Student: The target is a Peptidase A2 domain-containing protein: MIVFPYIEFLGLAEERVFRPMIPVTFKANGKIFKSYALIDSGADYSILPIEIAGKFKLDLASQPQYRILGAGGNSFTIYKSSVEIEHIIKKSGFREIKWKSIVFFAESGSTILLGQNGFLNRFKVILNGKNKEVEIAQ

The starting minibinder is: SAFEIIDELGKLLKSGKMTAEEIKKVLEKRQNDPLFAFVLDILDDEDDDYVQDLLLFFEIMESFENGKFFFFH

A model of the two together, with the target as the first chain:
């Protein structure tokens, strides 16, 4: 079981806010991109910024596109990935977790979400808000 | 916090007031924080586009700072 601490942010009222974010390496077409991603049980799918599709040289022109609702009722366009994207979760001293899944690329926003389909449905994931820790097991 | 430092470094890089090499030197002299170590790992990649990767990473982390939350159906 890999354990990651929550990430501390400064909230709107200058209070400390802790979020369940984990480091992930994404890989496709021999290219990698490393970032933290937010674990989001309210997301049906994992979402990546469309700039990452550009880095991976993915052709999304013929892919299905959809309008989806974000927080606050705003909508934006997402594109289904043309290939499965490799996900790698690693931490020194722990066995690496690696899998491939389809993600969606968002035209607007610069966020990375790990959702139900492609992440939360595949692993035992514990969001321990009291201890500010994410625990992940296969 | 480490995130506040990362956010400021990202702004300095974007504006051209700091280089990626200067950011590396600053972070190497700081305490071992998982977020700082993660940024240093990006900087040590042999990818030709590591500065673009770093700029995108900072932009992603900034989006989280603004308190934007998403849920999708």
């Amino acid at each position: 079981m890999i354990v990651f601490p929550y990430i501390e942010f400064l909230g709107l009222a200058e209070e400390r806010v802790f979020r369940p974010m984990i480091p992930v390496t994404f890989k496709a077409n021999g290219k990698i991109f490393k970032s933290y991603a937010l674990i989001d049980s309210g997301a049906d799918y994992s979402i990546l910024p469309i700039e990452i599709a550009g880095k991976f040289k993915l052709d999304l022109a013929s892919q299905p596109q959809y309008r989806i609702l974000g927080a606050g009722g705003n909508s934006f366009t997402i594109y289904k990935s043309s290939v499965e994207i490799e996900h790698i979760i690693k931490k020194s001293g722990f066995r690496e977790i690696k899998w491939k899944s389809i993600v969606f690329f968002a035209e607007s926003g610069s966020t990375i979400l790990l959702g139900q389909n492609g992440f939360l449905n595949r692993f035992k994931v514990i969001l321990n808000g009291k201890n500010k820790e994410v625990e992940i097991a296969q | 916090s480490a995130f506040e430092i990362i956010d400021e470094l990202g702004k300095l890089l974007k504006s051209g007031k700091m280089t990626a090499e200067e950011i590396k030197k600053v972070l190497e002299k700081r305490q071992n924080d998982p977020l700082f170590a993660f940024v240093l790992d990006i900087l040590d990649d042999e990818d030709d586009d590591y500065v673009q990767d770093l700029l995108l990473f900072f932009e992603i982390m900034e989006s989280f700072e603004n308190g934007k939350f998403f849920f999708f159906h």

All structures and binding changes here are computational predictions, unconfirmed by measurement.

Binder Glu65, in helix 4, rests against target Phe9. Can the Glu65Gln design out-bind the starting one?

Tutor: Yes, it is predicted to, and Gln65 is carried forward. It keeps the Phe9 contact, reaches target Leu10 and hydrogen-bonds to its backbone. An amide can donate a hydrogen bond where a carboxylate cannot, which may explain the gain.

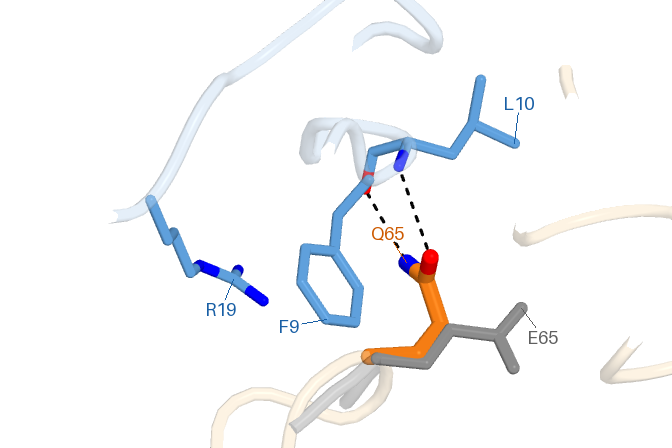
Glu65Gln beside target Phe9, Leu10 and Arg19, with the old side chain gray, the new one orange and target residues blue. Throughout, dashed lines are the polar contacts of just the one model drawn; the text follows the consensus of the predictions, so the two can differ.

Student: In the same helix, Glu59 hydrogen-bonds to target Ser110, while Phe64 contacts target Phe9, Arg19, Met21, Leu38 and Thr111. Is Glu59Lys/Phe64Val expected to increase affinity?

Tutor: Yes, an increase is expected, and both substitutions stay. Lys59 forms a salt bridge with target Glu51, and the smaller Val64 still meets Phe9, Met21 and Thr111. Placing a positive charge near Glu51 plausibly helps, but neither substitution can be credited alone.

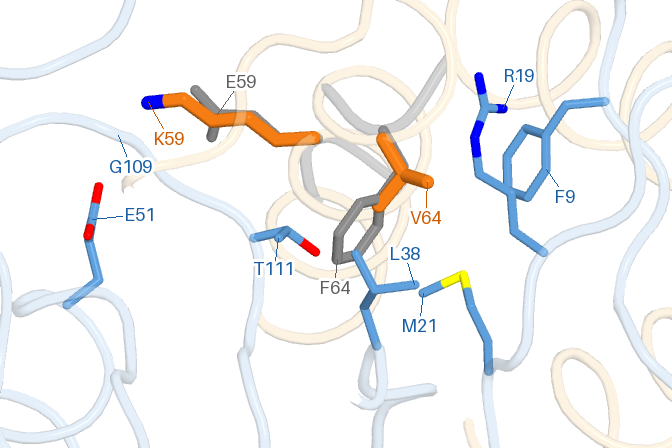
Glu59Lys/Phe64Val with target Phe9, Met21, Glu51 and Thr111.

Student: Binder Asp47, in a loop, pairs with target Lys55, and Ile60 in helix 4 nestles against target Phe33, Pro49, Thr111 and Ile112. Is Asp47Ile/Ile60Val beneficial, detrimental or neutral?

Tutor: Neutral, by prediction, so neither is kept. Ile47 meets target Ile32, and Val60 touches target Ser110 and Ile112. New nonpolar contact may offset the lost salt bridge and packing.

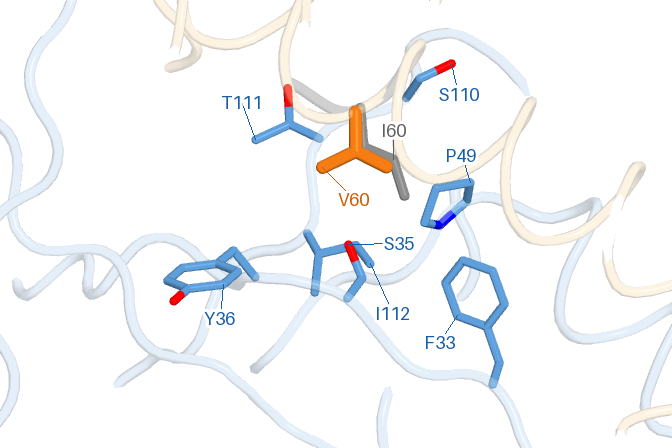
Ile60Val with target Phe33, Pro49, Ser110 and Ile112.

Student: Asp53 in helix 4 touches target Phe33 and forms a salt bridge with Lys55, while the binder's terminal His73 grazes target Asp44. How does Asp53Tyr/His73Asn affect recognition?

Tutor: Predicted recognition suffers, and the pair is dropped. Tyr53 lies against target Phe33 and Lys34, hydrogen-bonding to the latter's backbone, while Asn73 still only grazes Asp44. Target Lys55 loses its bridges to both binder Asp53 and Asp47, a possible cost, though the two substitutions are not separated.

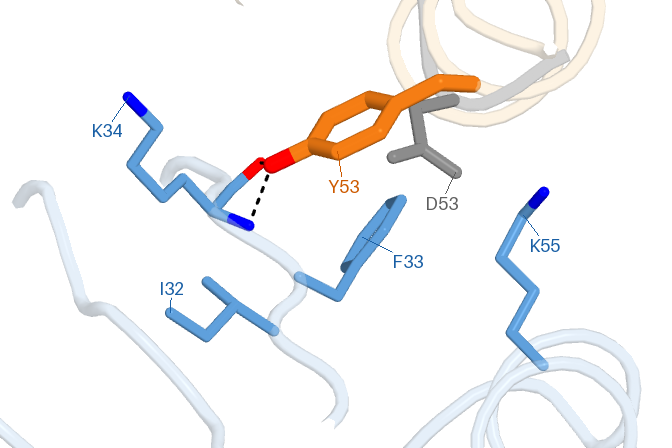
Asp53Tyr with target Phe33, Lys34 and Lys55.

Student: Binder Pro34, in helix 3, brushes target Pro5 and Tyr36. Is Pro34Ala predicted to bind less well than the best design so far?

Tutor: No, comparable binding is predicted, and proline stays. Alanine only skims Tyr36, so there is probably little contact at stake.

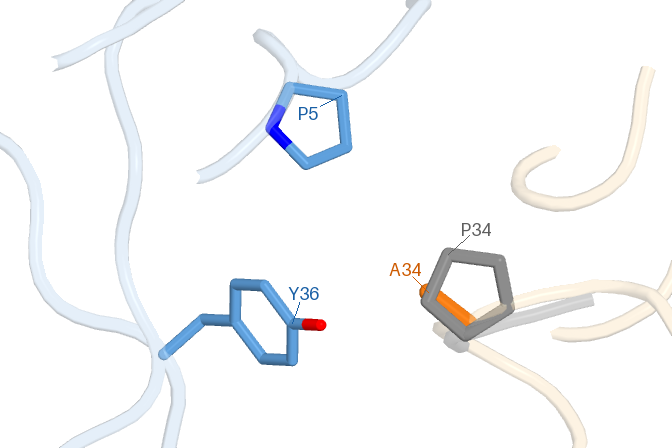
Pro34Ala with target Pro5 and Tyr36.

Student: Returning to binder Asp53, against target Phe33 and Lys55, can Asp53Glu out-bind the best design so far?

Tutor: No, it falls short in the prediction, so aspartate remains. Glutamate keeps the packing and the salt bridge, leaving the decline unexplained by contacts. Perhaps side-chain length matters here as well as charge.

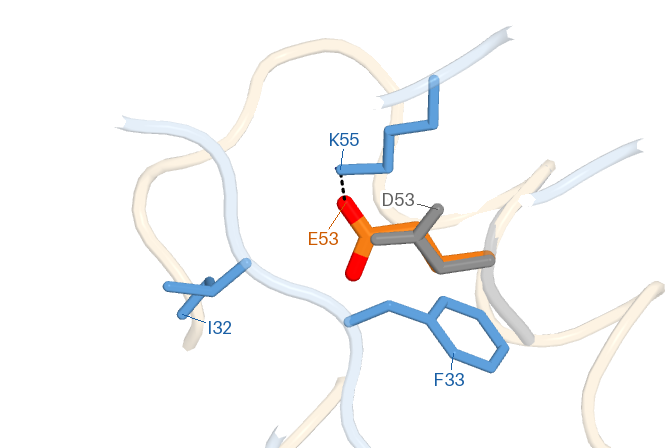
Asp53Glu with target Ile32, Phe33 and Lys55.

Student: Leu56, within helix 4, leans on target Phe33 and Glu51. Is Leu56Pro expected to increase affinity?

Tutor: No, a large decrease is expected, and leucine stays. Pro56 retains only Phe33, and target Lys55 loses its bridge to binder Asp47 and its packing with binder Asp53. Proline lacks the backbone amide hydrogen that helices rely on, so it probably distorts this one.

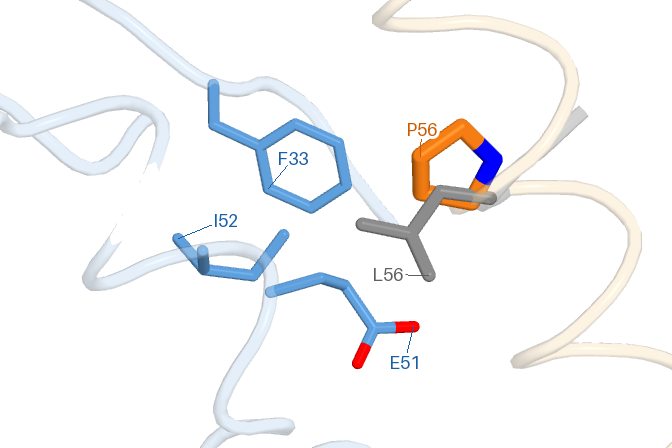
Leu56Pro with target Phe33, Glu51 and Ile52.

Student: Glu4 in helix 1 just reaches target Leu10, and Leu56 still leans on target Phe33 and Glu51. Which label suits Glu4Met/Leu56Ile: beneficial, detrimental or neutral?

Tutor: Neutral, as modelled, and neither is adopted. Met4 settles against Leu10, while Ile56 preserves contact with target Phe33 and Glu51. A similarly sized aliphatic residue apparently does leucine's job.

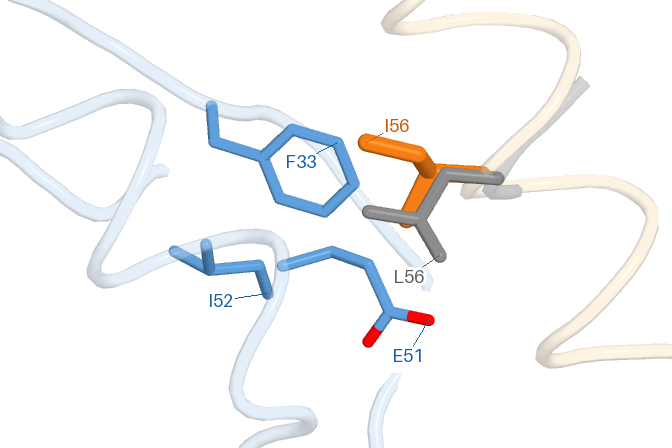
Leu56Ile with target Phe33, Glu51 and Ile52.

Student: Phe38 in helix 3 covers target Pro23, Lys34, Ser35 and Tyr36, and Phe69 in helix 5 meets target Leu38. What does Phe38Leu/Phe69Met do to recognition?

Tutor: Predicted recognition looks essentially the same, so both phenylalanines remain. The new leucine holds Ser35 and Tyr36, and Met69 brushes target Thr111. Binder Pro34 gains contact with target Ile7 and a backbone hydrogen bond to Tyr36, perhaps compensating for the lost rings.

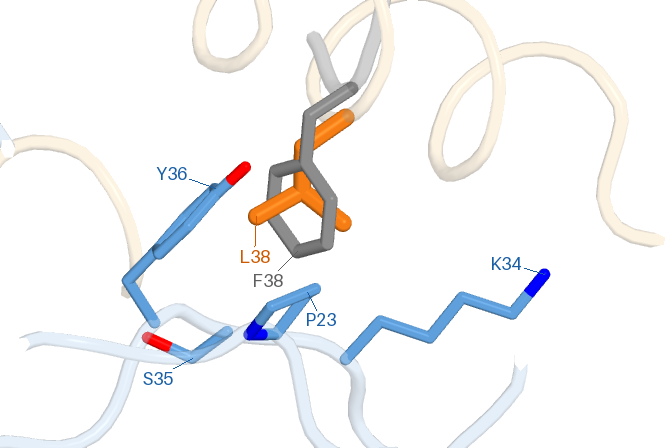
Phe38Leu with target Pro23, Lys34, Ser35 and Tyr36.

Student: Phe57 in helix 4 lies against target Ser35 and Tyr36. Is weaker binding predicted with Phe57Glu?

Tutor: Yes, much weaker binding is predicted, and the substitution is discarded. Glu57 hydrogen-bonds to Ser35 and the Tyr36 backbone, but binder Met61 loses contact with Tyr36. Those bonds probably cannot repay removing a ring and drawing a charge out of water.

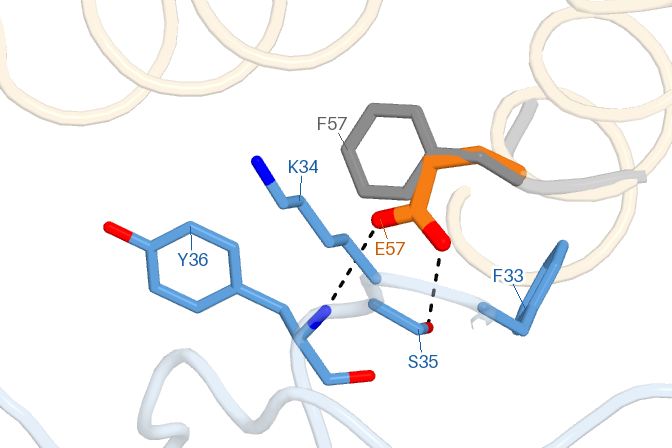
Phe57Glu with target Phe33, Ser35 and Tyr36.

Student: With binder Phe57 on that patch and Lys59 paired with target Glu51, can Phe57Ala/Lys59Gln out-bind the best design so far?

Tutor: No, it is predicted to fall short and is set aside. Ala57 scarcely reaches target Phe33, Lys34 and Ser35, while Gln59 only grazes target Glu51 and Gly109. The missing ring, the missing salt bridge or both could be responsible.

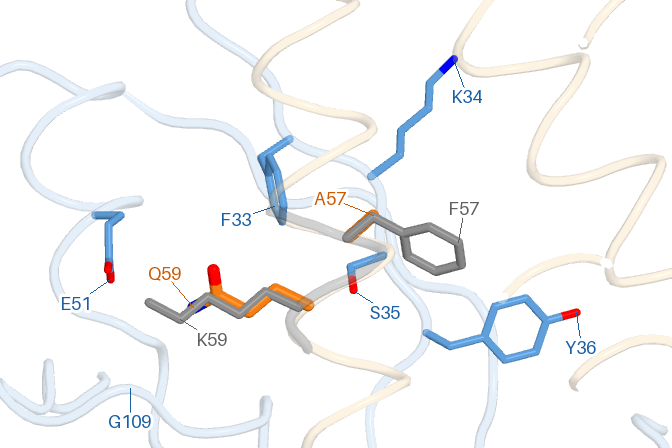
Phe57Ala/Lys59Gln with target Ser35, Tyr36, Glu51 and Gly109.

Student: In helix 5, Lys68 has no lasting target contact, and Phe71 lightly touches target Asp40 and Ile68. Is Lys68Glu/Phe71Lys expected to increase affinity?

Tutor: Yes, an increase is expected, and both are carried forward. Glu68 skims the target's Gly109 to Thr111 loop, and Lys71 brushes target Gly70, Ala71 and Phe76. Such light contacts explain little, so the pair may act indirectly: binder Ser63 gains hydrogen bonds to target Ser110 and Thr111, and binder Phe72 replaces Phe70 against target Phe76.

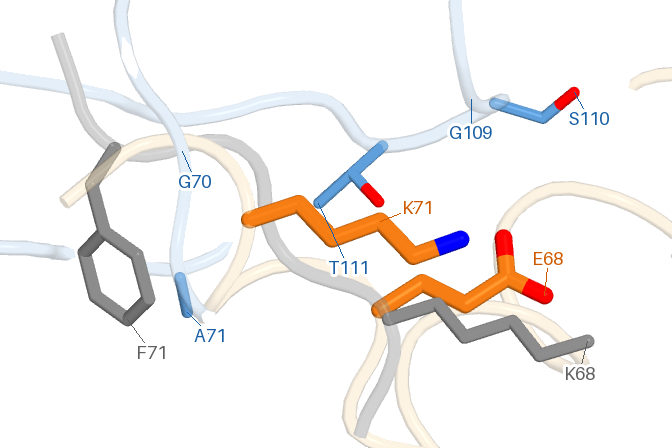
Lys68Glu/Phe71Lys, with the old binder laid onto the new pose, beside target Gly70, Ala71, Ser110 and Thr111.

Student: Binder Glu4 grazes target Leu10, as binder Pro34 does target Pro5 and Tyr36. Would you call Glu4Met/Pro34Glu beneficial, detrimental or neutral?

Tutor: Neutral in the prediction, so neither is retained. Met4 contacts Leu10, and Glu34 rests on Pro5 and pairs with target Lys91. A salt bridge at the rim may gain little over contact with water.

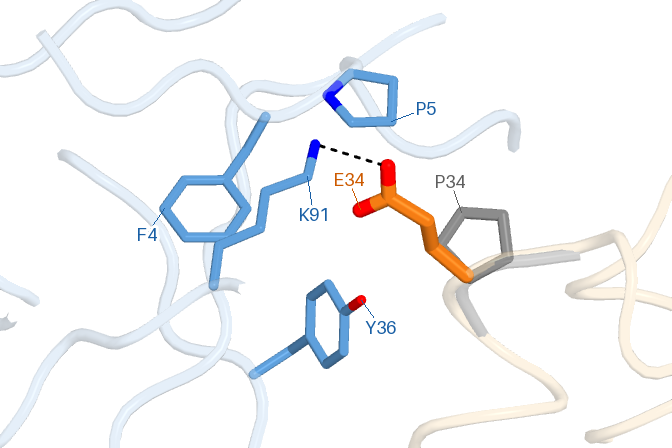
Pro34Glu with target Pro5, Tyr36 and Lys91.

Student: Arg30, in a binder loop, makes no consistent contact with the target. How does Arg30His affect recognition?

Tutor: Predicted recognition suffers greatly, so arginine stays. His30 has no consistent partner either, so direct contacts cannot explain this. Binder Ser63 loses its hydrogen bond to target Ser110, and binder Asp53 its packing against target Lys55. Arginine may support the binder's shape, but that is conjecture.

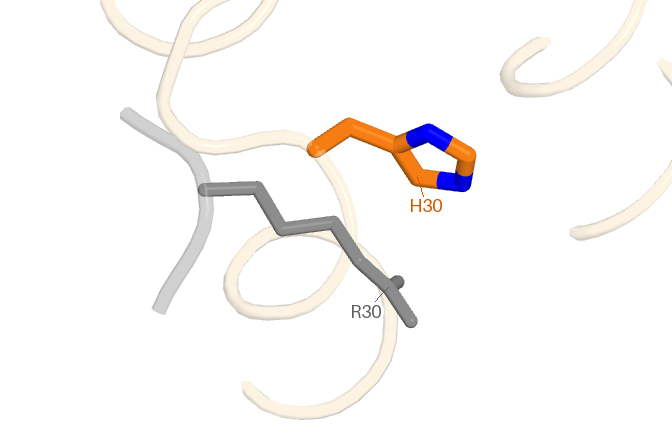
Arg30His, with the old binder laid onto the new pose and no target residue near enough to draw.

Student: In helix 1, Phe3 sits against target Phe9, with Glu4 just reaching target Leu10. Is weaker binding expected from Phe3Trp/Glu4Met?

Tutor: No, comparable binding is expected, and the best design so far stands. Trp3 keeps the Phe9 contact, while Met4 finds no stable partner. The larger ring seems to fit without adding anything.

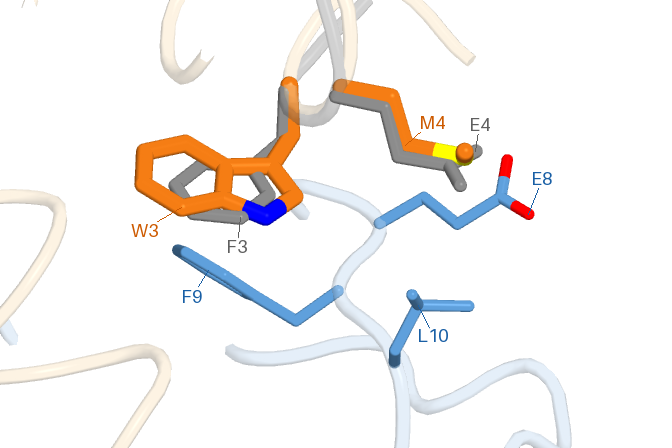
Phe3Trp/Glu4Met with target Glu8, Phe9 and Leu10.

Student: Val64 in helix 4 contacts target Phe9 and Met21, while Phe70 in helix 5 now lacks a regular target partner. Can Val64Pro/Phe70Trp out-bind the best design so far?

Tutor: No, it is predicted to fall far short and is dropped. Pro64 merely brushes target Arg19, and Trp70 target Gly42. Binder Phe57 loses target Tyr36, and binder Ser63 loses target Ser110. Proline plausibly disturbs helix 4, although tryptophan may contribute.

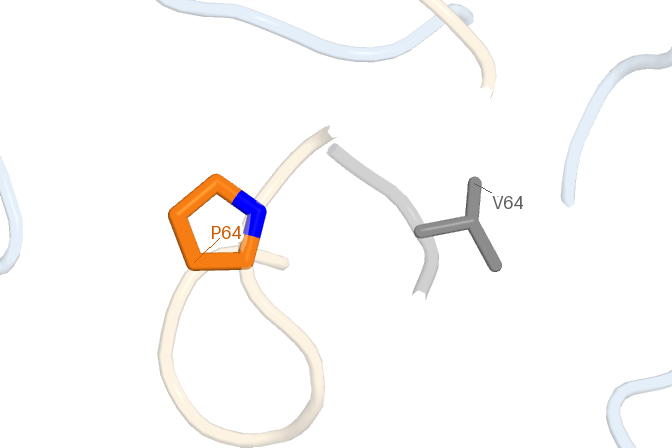
Val64Pro, with the old binder laid onto the new pose and no target residue near enough to draw.

Student: Which design is best overall?

Tutor: The Glu59Lys/Phe64Val/Glu65Gln/Lys68Glu/Phe71Lys design is predicted to bind far better than the start, with a confidently modelled interface. Its sequence is: SAFEIIDELGKLLKSGKMTAEEIKKVLEKRQNDPLFAFVLDILDDEDDDYVQDLLLFFKIMESVQNGEFFKFH

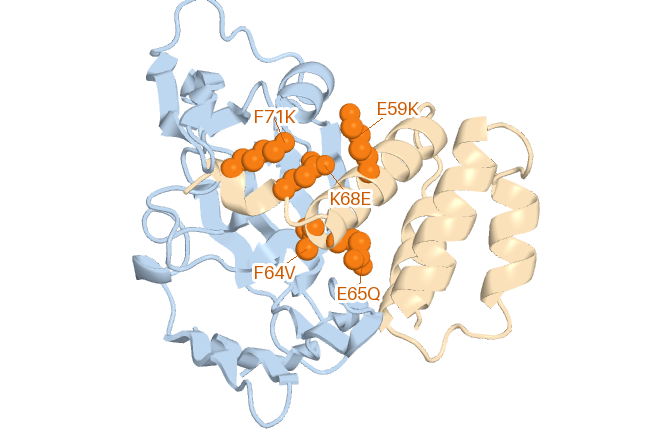
The final complex, with the target pale blue, the binder pale orange and side chains that differ from the start as orange spheres.

Student: What does this target want from a binder?

Tutor: The predictions favor an intact helix 4 with a nonpolar face. Binder Leu56 and Ile60 meet target Phe33, Phe57 covers target Ser35 and Tyr36, and Met61 and Val64 meet target Phe9 and Met21. Binder Phe3, Phe38, Phe69 and Phe72 extend the packing, and several conservative nonpolar swaps appear tolerated.

Around that face, they favor an amide at binder position 65 for the target's Leu10 backbone and a short aspartate at 53 for target Lys55. Binder Lys59 faces target Glu51, and Ser63 bonds to the target's Ser110 loop. The evidence supports Lys59 with Val64, and Glu68 with Lys71, only as pairs.

They disfavor proline in helix 4, glutamate in place of binder Phe57, a longer side chain at 53, and histidine in place of Arg30, even though that residue has no steady partner on the target.